# Mutations on a Helical Minibinder for a Nicotinamide-Nucleotide Amidohydrolase Family Protein

The target is a nicotinamide-nucleotide amidohydrolase family protein from Pseudomonadota.

Target sequence: MTFDTRDLARQLGAELLQRHWRVGTAESCTGGMVAAAVTDIAGSSGWFDEGLVTYANSSKERLLQVSATLLSQYGAVSQPVVEAMVAGVLARGADLALATSGVAGPDGGTADKPVGTVWFAWGSTRGIHSEVQYFSGDRQAVRDQATIHALQGALEHLSKSTV

Starting binder, the first parent: GRREKIEAFFSYILSLLKKNEESGREFTSEDMHEVVEKFSGKFDDKELIRAEAYFIAKLKELKFSRDFRLRFYRVFQEVIDERKLRR

Every structure and every effect on binding described here was computed; these are plausible guesses from a model, and nothing was measured.

## K to S at position 60, with Y to Q at position 73

The first mutant carried two mutations. In the parent, K60 on the binder's helix 3 formed a salt bridge with target D95 and hydrogen-bonded to the backbone of target G93. Y73, on helix 4, hydrogen-bonded to the backbone of target L64 and lay against target Q65, A87, G88 and A91.

The predicted effect was neutral, and the parent was kept. S60 had no lasting contact with the target, as expected of a short side chain without charge. Q73 kept the hydrogen bond to the L64 backbone and added one to Q65. Binder R69 and R74 also gained hydrogen bonds, to the A91 backbone and to Q65. These gains may have offset the lost salt bridge, but the pair cannot be separated.

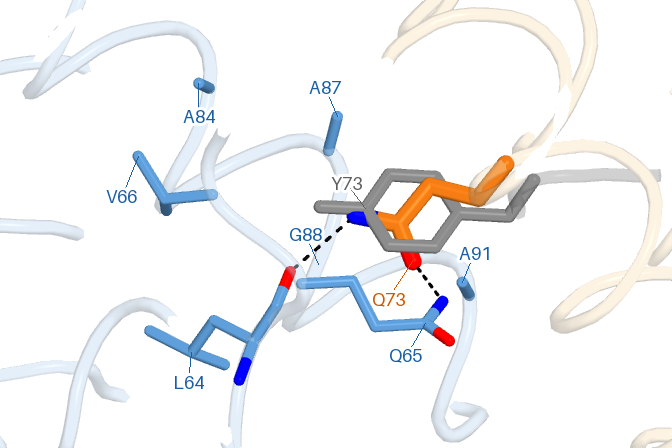
Y to Q at position 73, with the old side chain in gray, the new one in orange, and target residues including L64, Q65, A87 and A91 in blue. The close-ups each come from a single predicted structure, whose polar contacts are dashed; the text goes by what most predictions agree on, which may be fewer bonds.

## A to T at position 53

A53 sits on the binder's helix 3, where its small methyl side chain touched target A87. The mutation put a larger, partly polar side chain in its place.

The mutation was computed to be unfavorable, so alanine stayed. T53 could not be placed with confidence against the target. A likely reason is that threonine's extra bulk and hydroxyl group suited this close, nonpolar contact poorly.

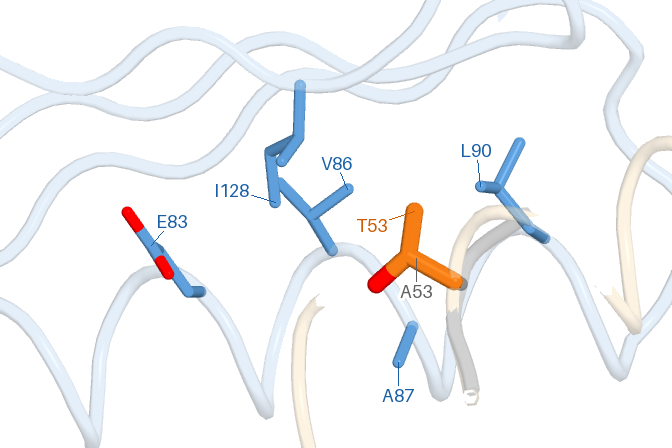
A to T at position 53, with target residues E83, V86, A87, L90 and I128.

## Q to H at position 77

Q77, on the binder's helix 4, hydrogen-bonded to the backbone of target S67, in a loop. Histidine can also form hydrogen bonds, but its ring has a different size and shape.

The modelled interface deteriorated, and the parent was retained. H77 bonded to the backbone of target Q65 instead of S67. Elsewhere, binder R3 gained a hydrogen bond to the backbone of target R126, while K60 lost its contact with A94 and I80 its contact with L70. Histidine probably could not stand in for glutamine's longer, flexible amide.

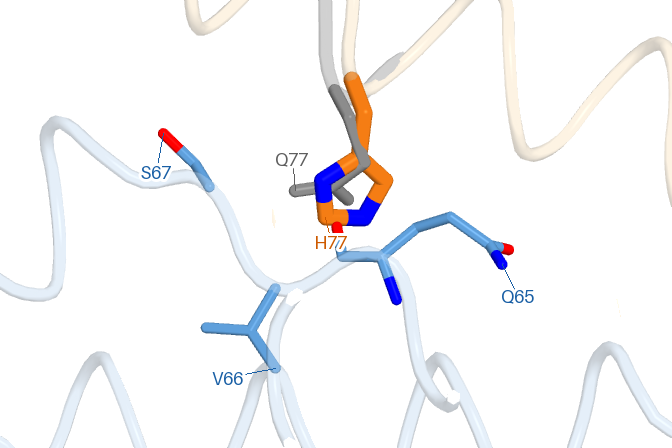
Q to H at position 77, with target residues Q65, V66 and S67.

## D to E at position 45

D45, on the binder's helix 3, only grazed target Y74. The mutation kept the negative charge and lengthened the side chain.

No real change was predicted, and aspartate stayed in the parent. E45 did reach further, hydrogen-bonding to Y74 and resting against target L70. Yet I80 lost its own contact with L70, and K60 its contact with A94. The new contacts may simply have been paid for by the lost ones.

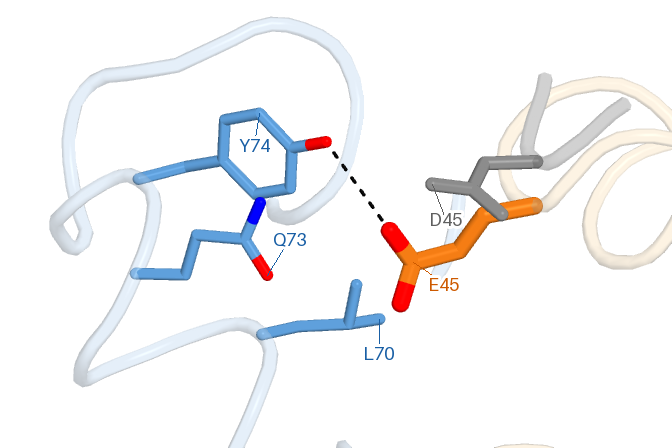
D to E at position 45, with target residues L70, Q73 and Y74.

## L to K at position 16

L16 lies on the binder's helix 1 and had no lasting contact with the target. The mutation exchanged a nonpolar side chain for a positively charged one.

It was computed to be favorable, and K16 was carried forward into a new parent. K16 did not touch the target either, and the model even lost two contacts elsewhere: K60 with A94, and the hydrogen bond from Q77 to the S67 backbone. The contacts therefore do not explain the gain.

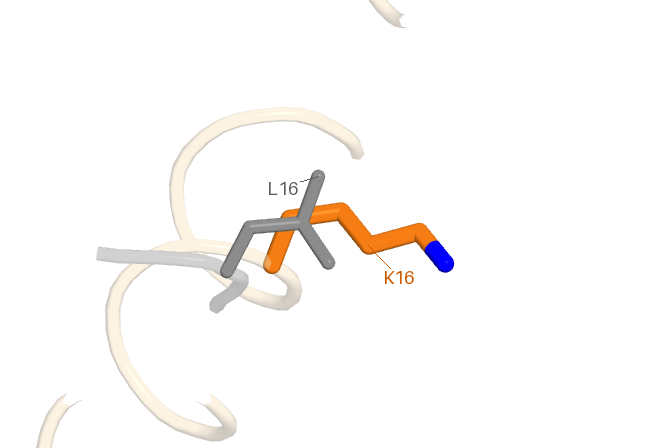
L to K at position 16, where no target residue is close enough to be drawn.

## Y to V at position 73

This mutation returned to position 73 on helix 4. In the parent, Y73 still hydrogen-bonded to the target's L64 backbone and touched L64, Q65, A87, G88 and A91. Valine is much smaller and has no group that can form a hydrogen bond.

The predicted effect was positive, and V73 joined K16 in the parent. V73 touched only target Q65 and A91. Nearby, R69 gained a hydrogen bond to the A91 backbone, and K60 regained A94, while I49 lost P80. Perhaps a compact, nonpolar side chain suited the ground beside A91 better than a bulky ring, even at the cost of a hydrogen bond.

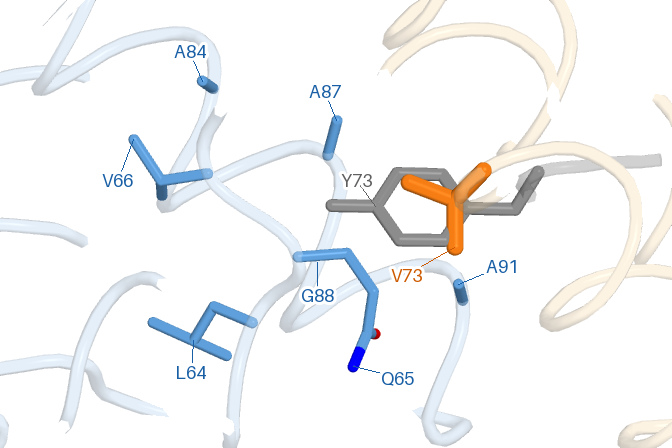
Y to V at position 73, with target residues including L64, Q65, A87 and A91.

## K to L at position 46, with D to A at position 81

Two mutations came together here. K46, on the binder's helix 3, rested against target P80. D81, on helix 4, hydrogen-bonded to target S67 and to T69, including the T69 backbone.

The modelled interface improved, and both mutations were carried forward. The binder shifted on the target. L46 had no steady contact, while A81 touched T69 and L70. I49 gained I128, A53 gained G127 and I56 gained A87, but D45 lost its contacts with L70 and Y74. Trading charged side chains for nonpolar ones may have allowed the new placement, though the credit cannot be divided between the two mutations.

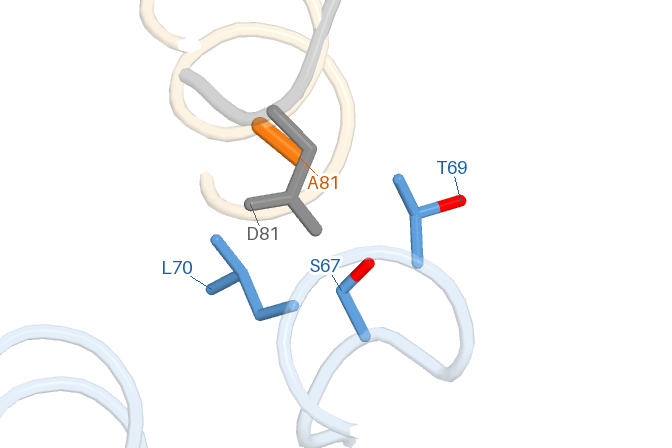
D to A at position 81, with the old binder laid onto the new pose and target residues S67, T69 and L70.

## E to M at position 52, with R to Q at position 66

E52, on the binder's helix 3, made marginal contact with target A87. R66, on helix 4, lay against target R92 although both carry a positive charge. The double mutant removed one negative and one positive charge from the binder.

It was computed to be strongly unfavorable, and the parent stood. On paper the new contacts looked sound: M52 rested more firmly on A87, and Q66 hydrogen-bonded to the R92 backbone. However, I56 lost A87 and V73 lost A91. Those losses seem too small to account for so large a drop, and this mutant alone could not say which mutation was responsible.

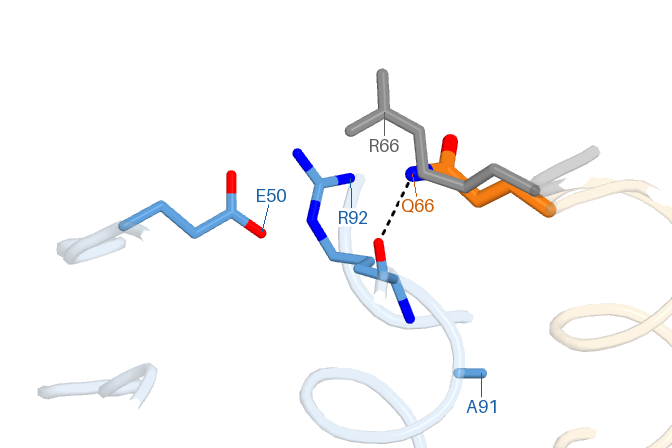
R to Q at position 66, with target residues E50, A91 and R92.

## I to A at position 56

I56, on the binder's helix 3, touched target A87, L90 and A91. The mutation cut this nonpolar side chain down to a single methyl group.

The predicted effect was positive, and A56 entered the parent. A56 still touched L90 and A91, and the binder shifted again. R3 gained a hydrogen bond to the R126 backbone, D45 one to Y74, and L46 a contact with Q79. In exchange, I49 lost I128, and A53 lost G127 and I128. The smaller side chain probably let the helix settle more comfortably against the target.

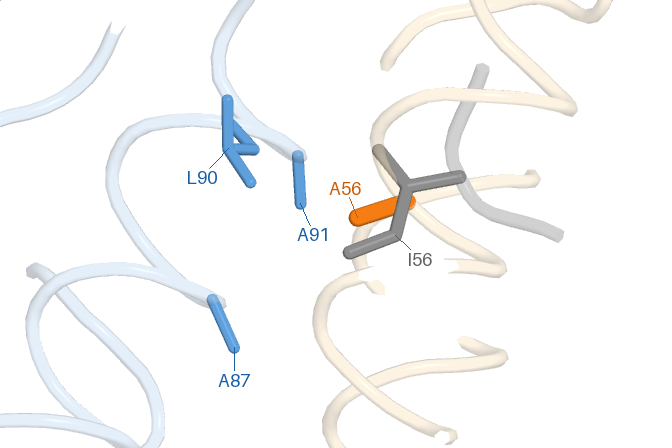
I to A at position 56, with target residues A87, L90 and A91.

## R to H at position 66

R66 on helix 4 still lay against target R92, like charge beside like charge. Histidine is shorter and usually carries little positive charge.

The mutation was computed to be unfavorable, and arginine remained. H66 kept its contact with R92. R74 gained a contact with Q65, while R69 lost its contact with A91, though not its hydrogen bond to that residue's backbone. Easing the charge clash thus brought no predicted benefit, and the contacts do not clearly show why.

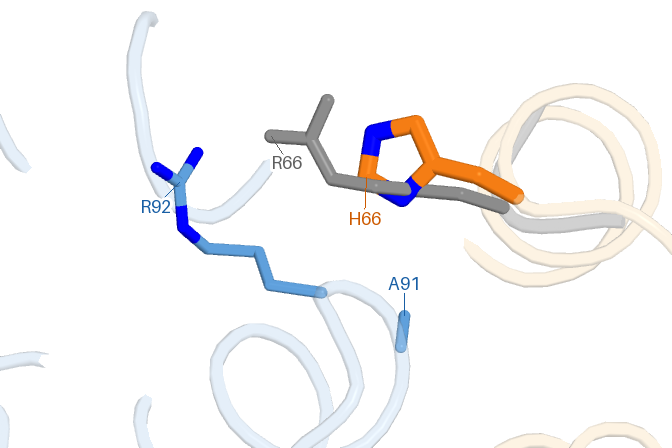
R to H at position 66, with target residues A91 and R92.

## R to Q at position 74

R74, on the binder's helix 4, was only marginally in touch with target Q65. Glutamine is shorter and uncharged, but still polar.

The predicted effect was neutral, so the parent did not change. Q74 settled against Q65, and K60 gained a hydrogen bond to the G93 backbone, while V73 lost its contact with Q65. With so slight a contact at the outset, the arginine's charge probably mattered little here.

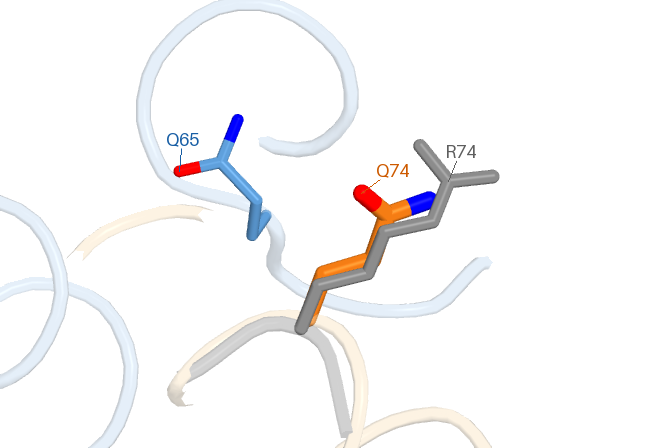
R to Q at position 74, with target residue Q65.

## L to I at position 70

L70, on the binder's helix 4, touched target A91. Isoleucine has the same size and nonpolar character, but branches closer to the backbone.

The model saw no meaningful difference, and leucine was kept. I70 held on to A91 and added Q65, while V73 gave up Q65. Two side chains this alike could be expected to serve about equally well.

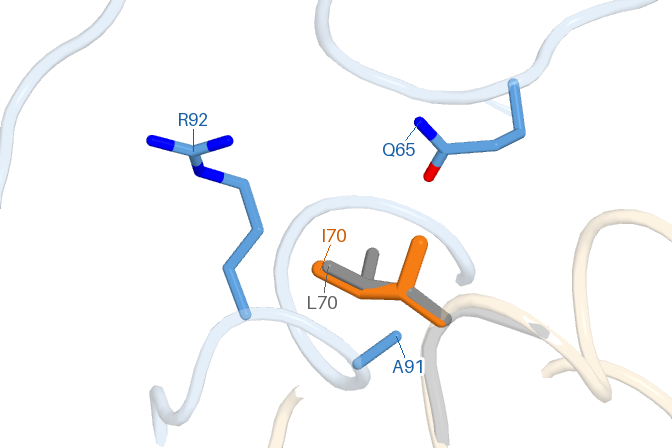
L to I at position 70, with target residues Q65, A91 and R92.

## Q to G at position 77

In this parent, Q77 on helix 4 hydrogen-bonded both to target S67 and to its backbone. Glycine removed the side chain altogether.

The modelled interface deteriorated, and glutamine stayed. G77 was left with a fleeting contact with S67. Binder E78 picked up a hydrogen bond to S67, but R3 lost its bond to the R126 backbone and D45 its bond to Y74. The loss of glutamine's polar side chain is the likeliest cause, in keeping with the earlier result for histidine, which did not hold S67 either.

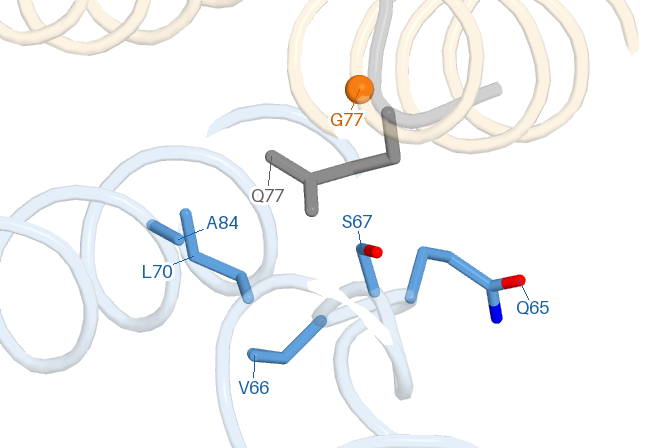
Q to G at position 77, with target residues including Q65, S67 and L70.

## R to Q at position 66

Here the glutamine mutation at position 66 was made by itself. R66 was still touching target R92 despite the like charges.

Its predicted effect was neutral, and R66 remained in the parent. Q66 stayed against R92 and hydrogen-bonded to its backbone, which may have made up for the lost arginine. The result also suggests that E to M at position 52 caused most of the harm in the earlier double mutant, although that parent still had isoleucine at position 56.

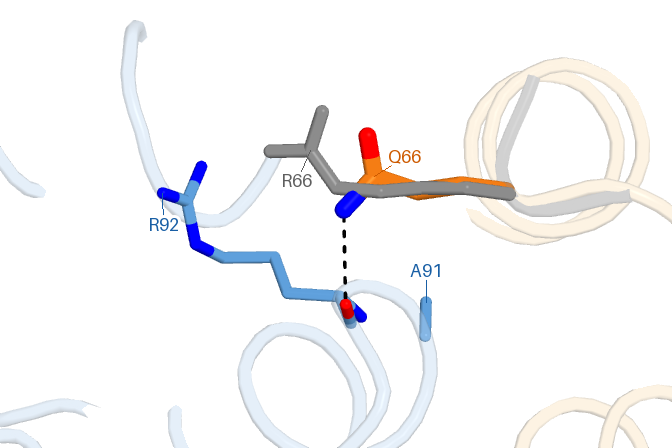
R to Q at position 66, with target residues A91 and R92.

## A to W at position 56, with E to S at position 61

A56 on helix 3 touched target L90 and A91. E61, further along the same helix, touched target T125. The double mutant put a very large aromatic side chain at the first position and a small polar one at the second.

It was computed to be strongly unfavorable, and the parent was unchanged. Neither W56 nor S61 could be placed with confidence. Tryptophan was probably too large for a site where alanine had done better than isoleucine, but the share owed to S61 is unknown.

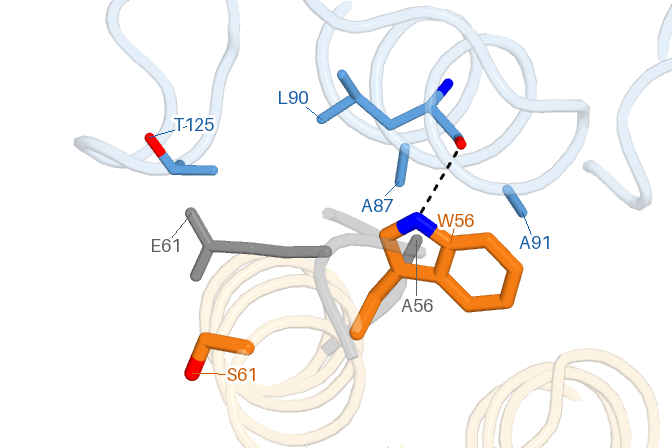
A to W at position 56 and E to S at position 61, with target residues A87, L90, A91 and T125.

## A to V at position 56

This mutant tested a modest increase in size at position 56, where A56 touched target L90 and A91.

The predicted effect was negative, and alanine held its place. V56 touched the same two target residues, but V73 lost its contact with A91. Even this small addition of bulk seems to have been unwelcome, which agrees with the results for isoleucine and tryptophan.

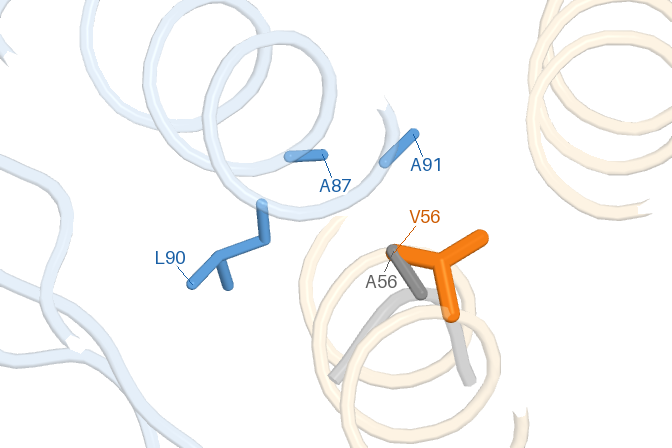
A to V at position 56, with target residues A87, L90 and A91.

## E to R at position 61, with R to Q at position 66

E61 on helix 3 touched target T125, and R66 on helix 4 touched target R92. The first mutation reversed a charge, and the second removed one.

Together they left the predicted binding about where it was, so neither was adopted. R61 still touched T125, Q66 hydrogen-bonded to the R92 backbone, and K60 gained a hydrogen bond to the G93 backbone. As glutamine at position 66 had been neutral alone, the charge at position 61 appears to matter little.

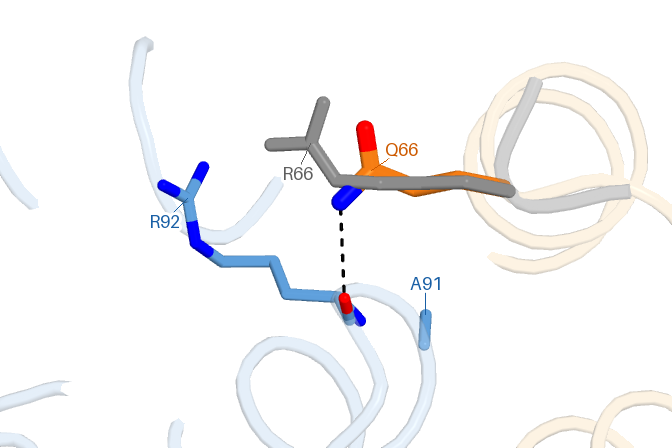
R to Q at position 66, with target residues A91 and R92.

## I to A at position 80

I80, on the binder's helix 4, made a slight contact with target L70. Alanine is nonpolar too, but much smaller.

The mutation was computed to be unfavorable, and isoleucine stayed. A80 had no lasting contact with the target. Lost nonpolar surface near L70 is a plausible reason, though so slight a contact may not be the whole story.

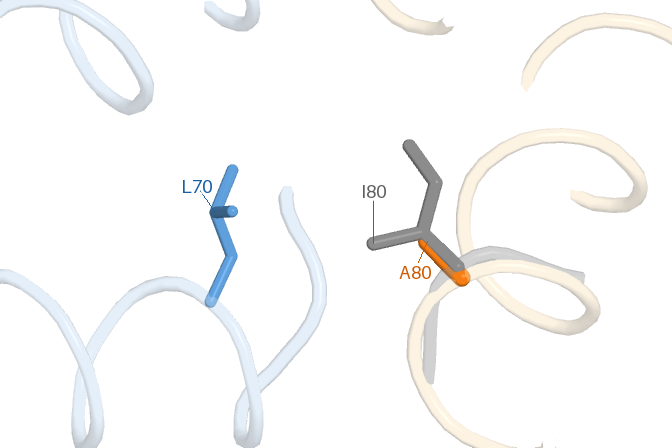
I to A at position 80, with target residue L70.

## The best design

The best design was the parent made by I to A at position 56. It also carried L to K at 16, K to L at 46, Y to V at 73 and D to A at 81, and it was predicted to be far better than the starting binder.

Final binder: GRREKIEAFFSYILSKLKKNEESGREFTSEDMHEVVEKFSGKFDDLELIRAEAYFAAKLKELKFSRDFRLRFVRVFQEVIAERKLRR

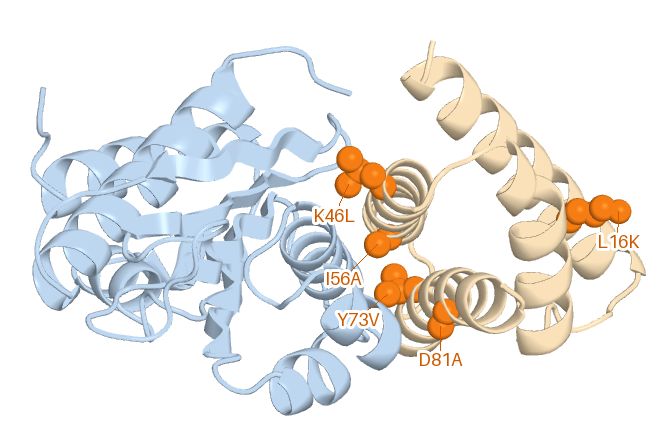
The whole final complex, with the target in pale blue, the binder in pale orange, and the side chains that differ from the start as orange spheres.

## What this target wants from a binder

The predictions favor two binder helices, 3 and 4, lying against the target helix residues A84, A87, L90 and A91, with polar contacts around the edge.

Small nonpolar side chains are favored at the center. At position 56, alanine did better than isoleucine or valine, and tryptophan fared very badly alongside a second mutation. At position 53, alanine was preferred to threonine. At position 73, valine improved on tyrosine, while glutamine, tested only with a change at position 60, brought no gain. Small did not win everywhere: at position 80, isoleucine was favored over alanine.

Position 77 favors glutamine, which can hydrogen-bond to target S67; both histidine and glycine were unfavorable. Position 66 accepts arginine or glutamine beside target R92, but not histidine. Aspartate or glutamate at 45, leucine or isoleucine at 70, and arginine or glutamine at 74 were about equal.

Some lessons remain open. Leucine at 46 and alanine at 81 helped as a pair. Methionine at 52 is best avoided, on indirect evidence. The salt bridges from R50 to target E83 and from K60 to target D95 suit their charges, but R50 was never varied, and K60 was replaced only alongside Y73, without a net loss. The gain from lysine at 16, away from the interface, is a reminder that contacts alone do not account for every prediction.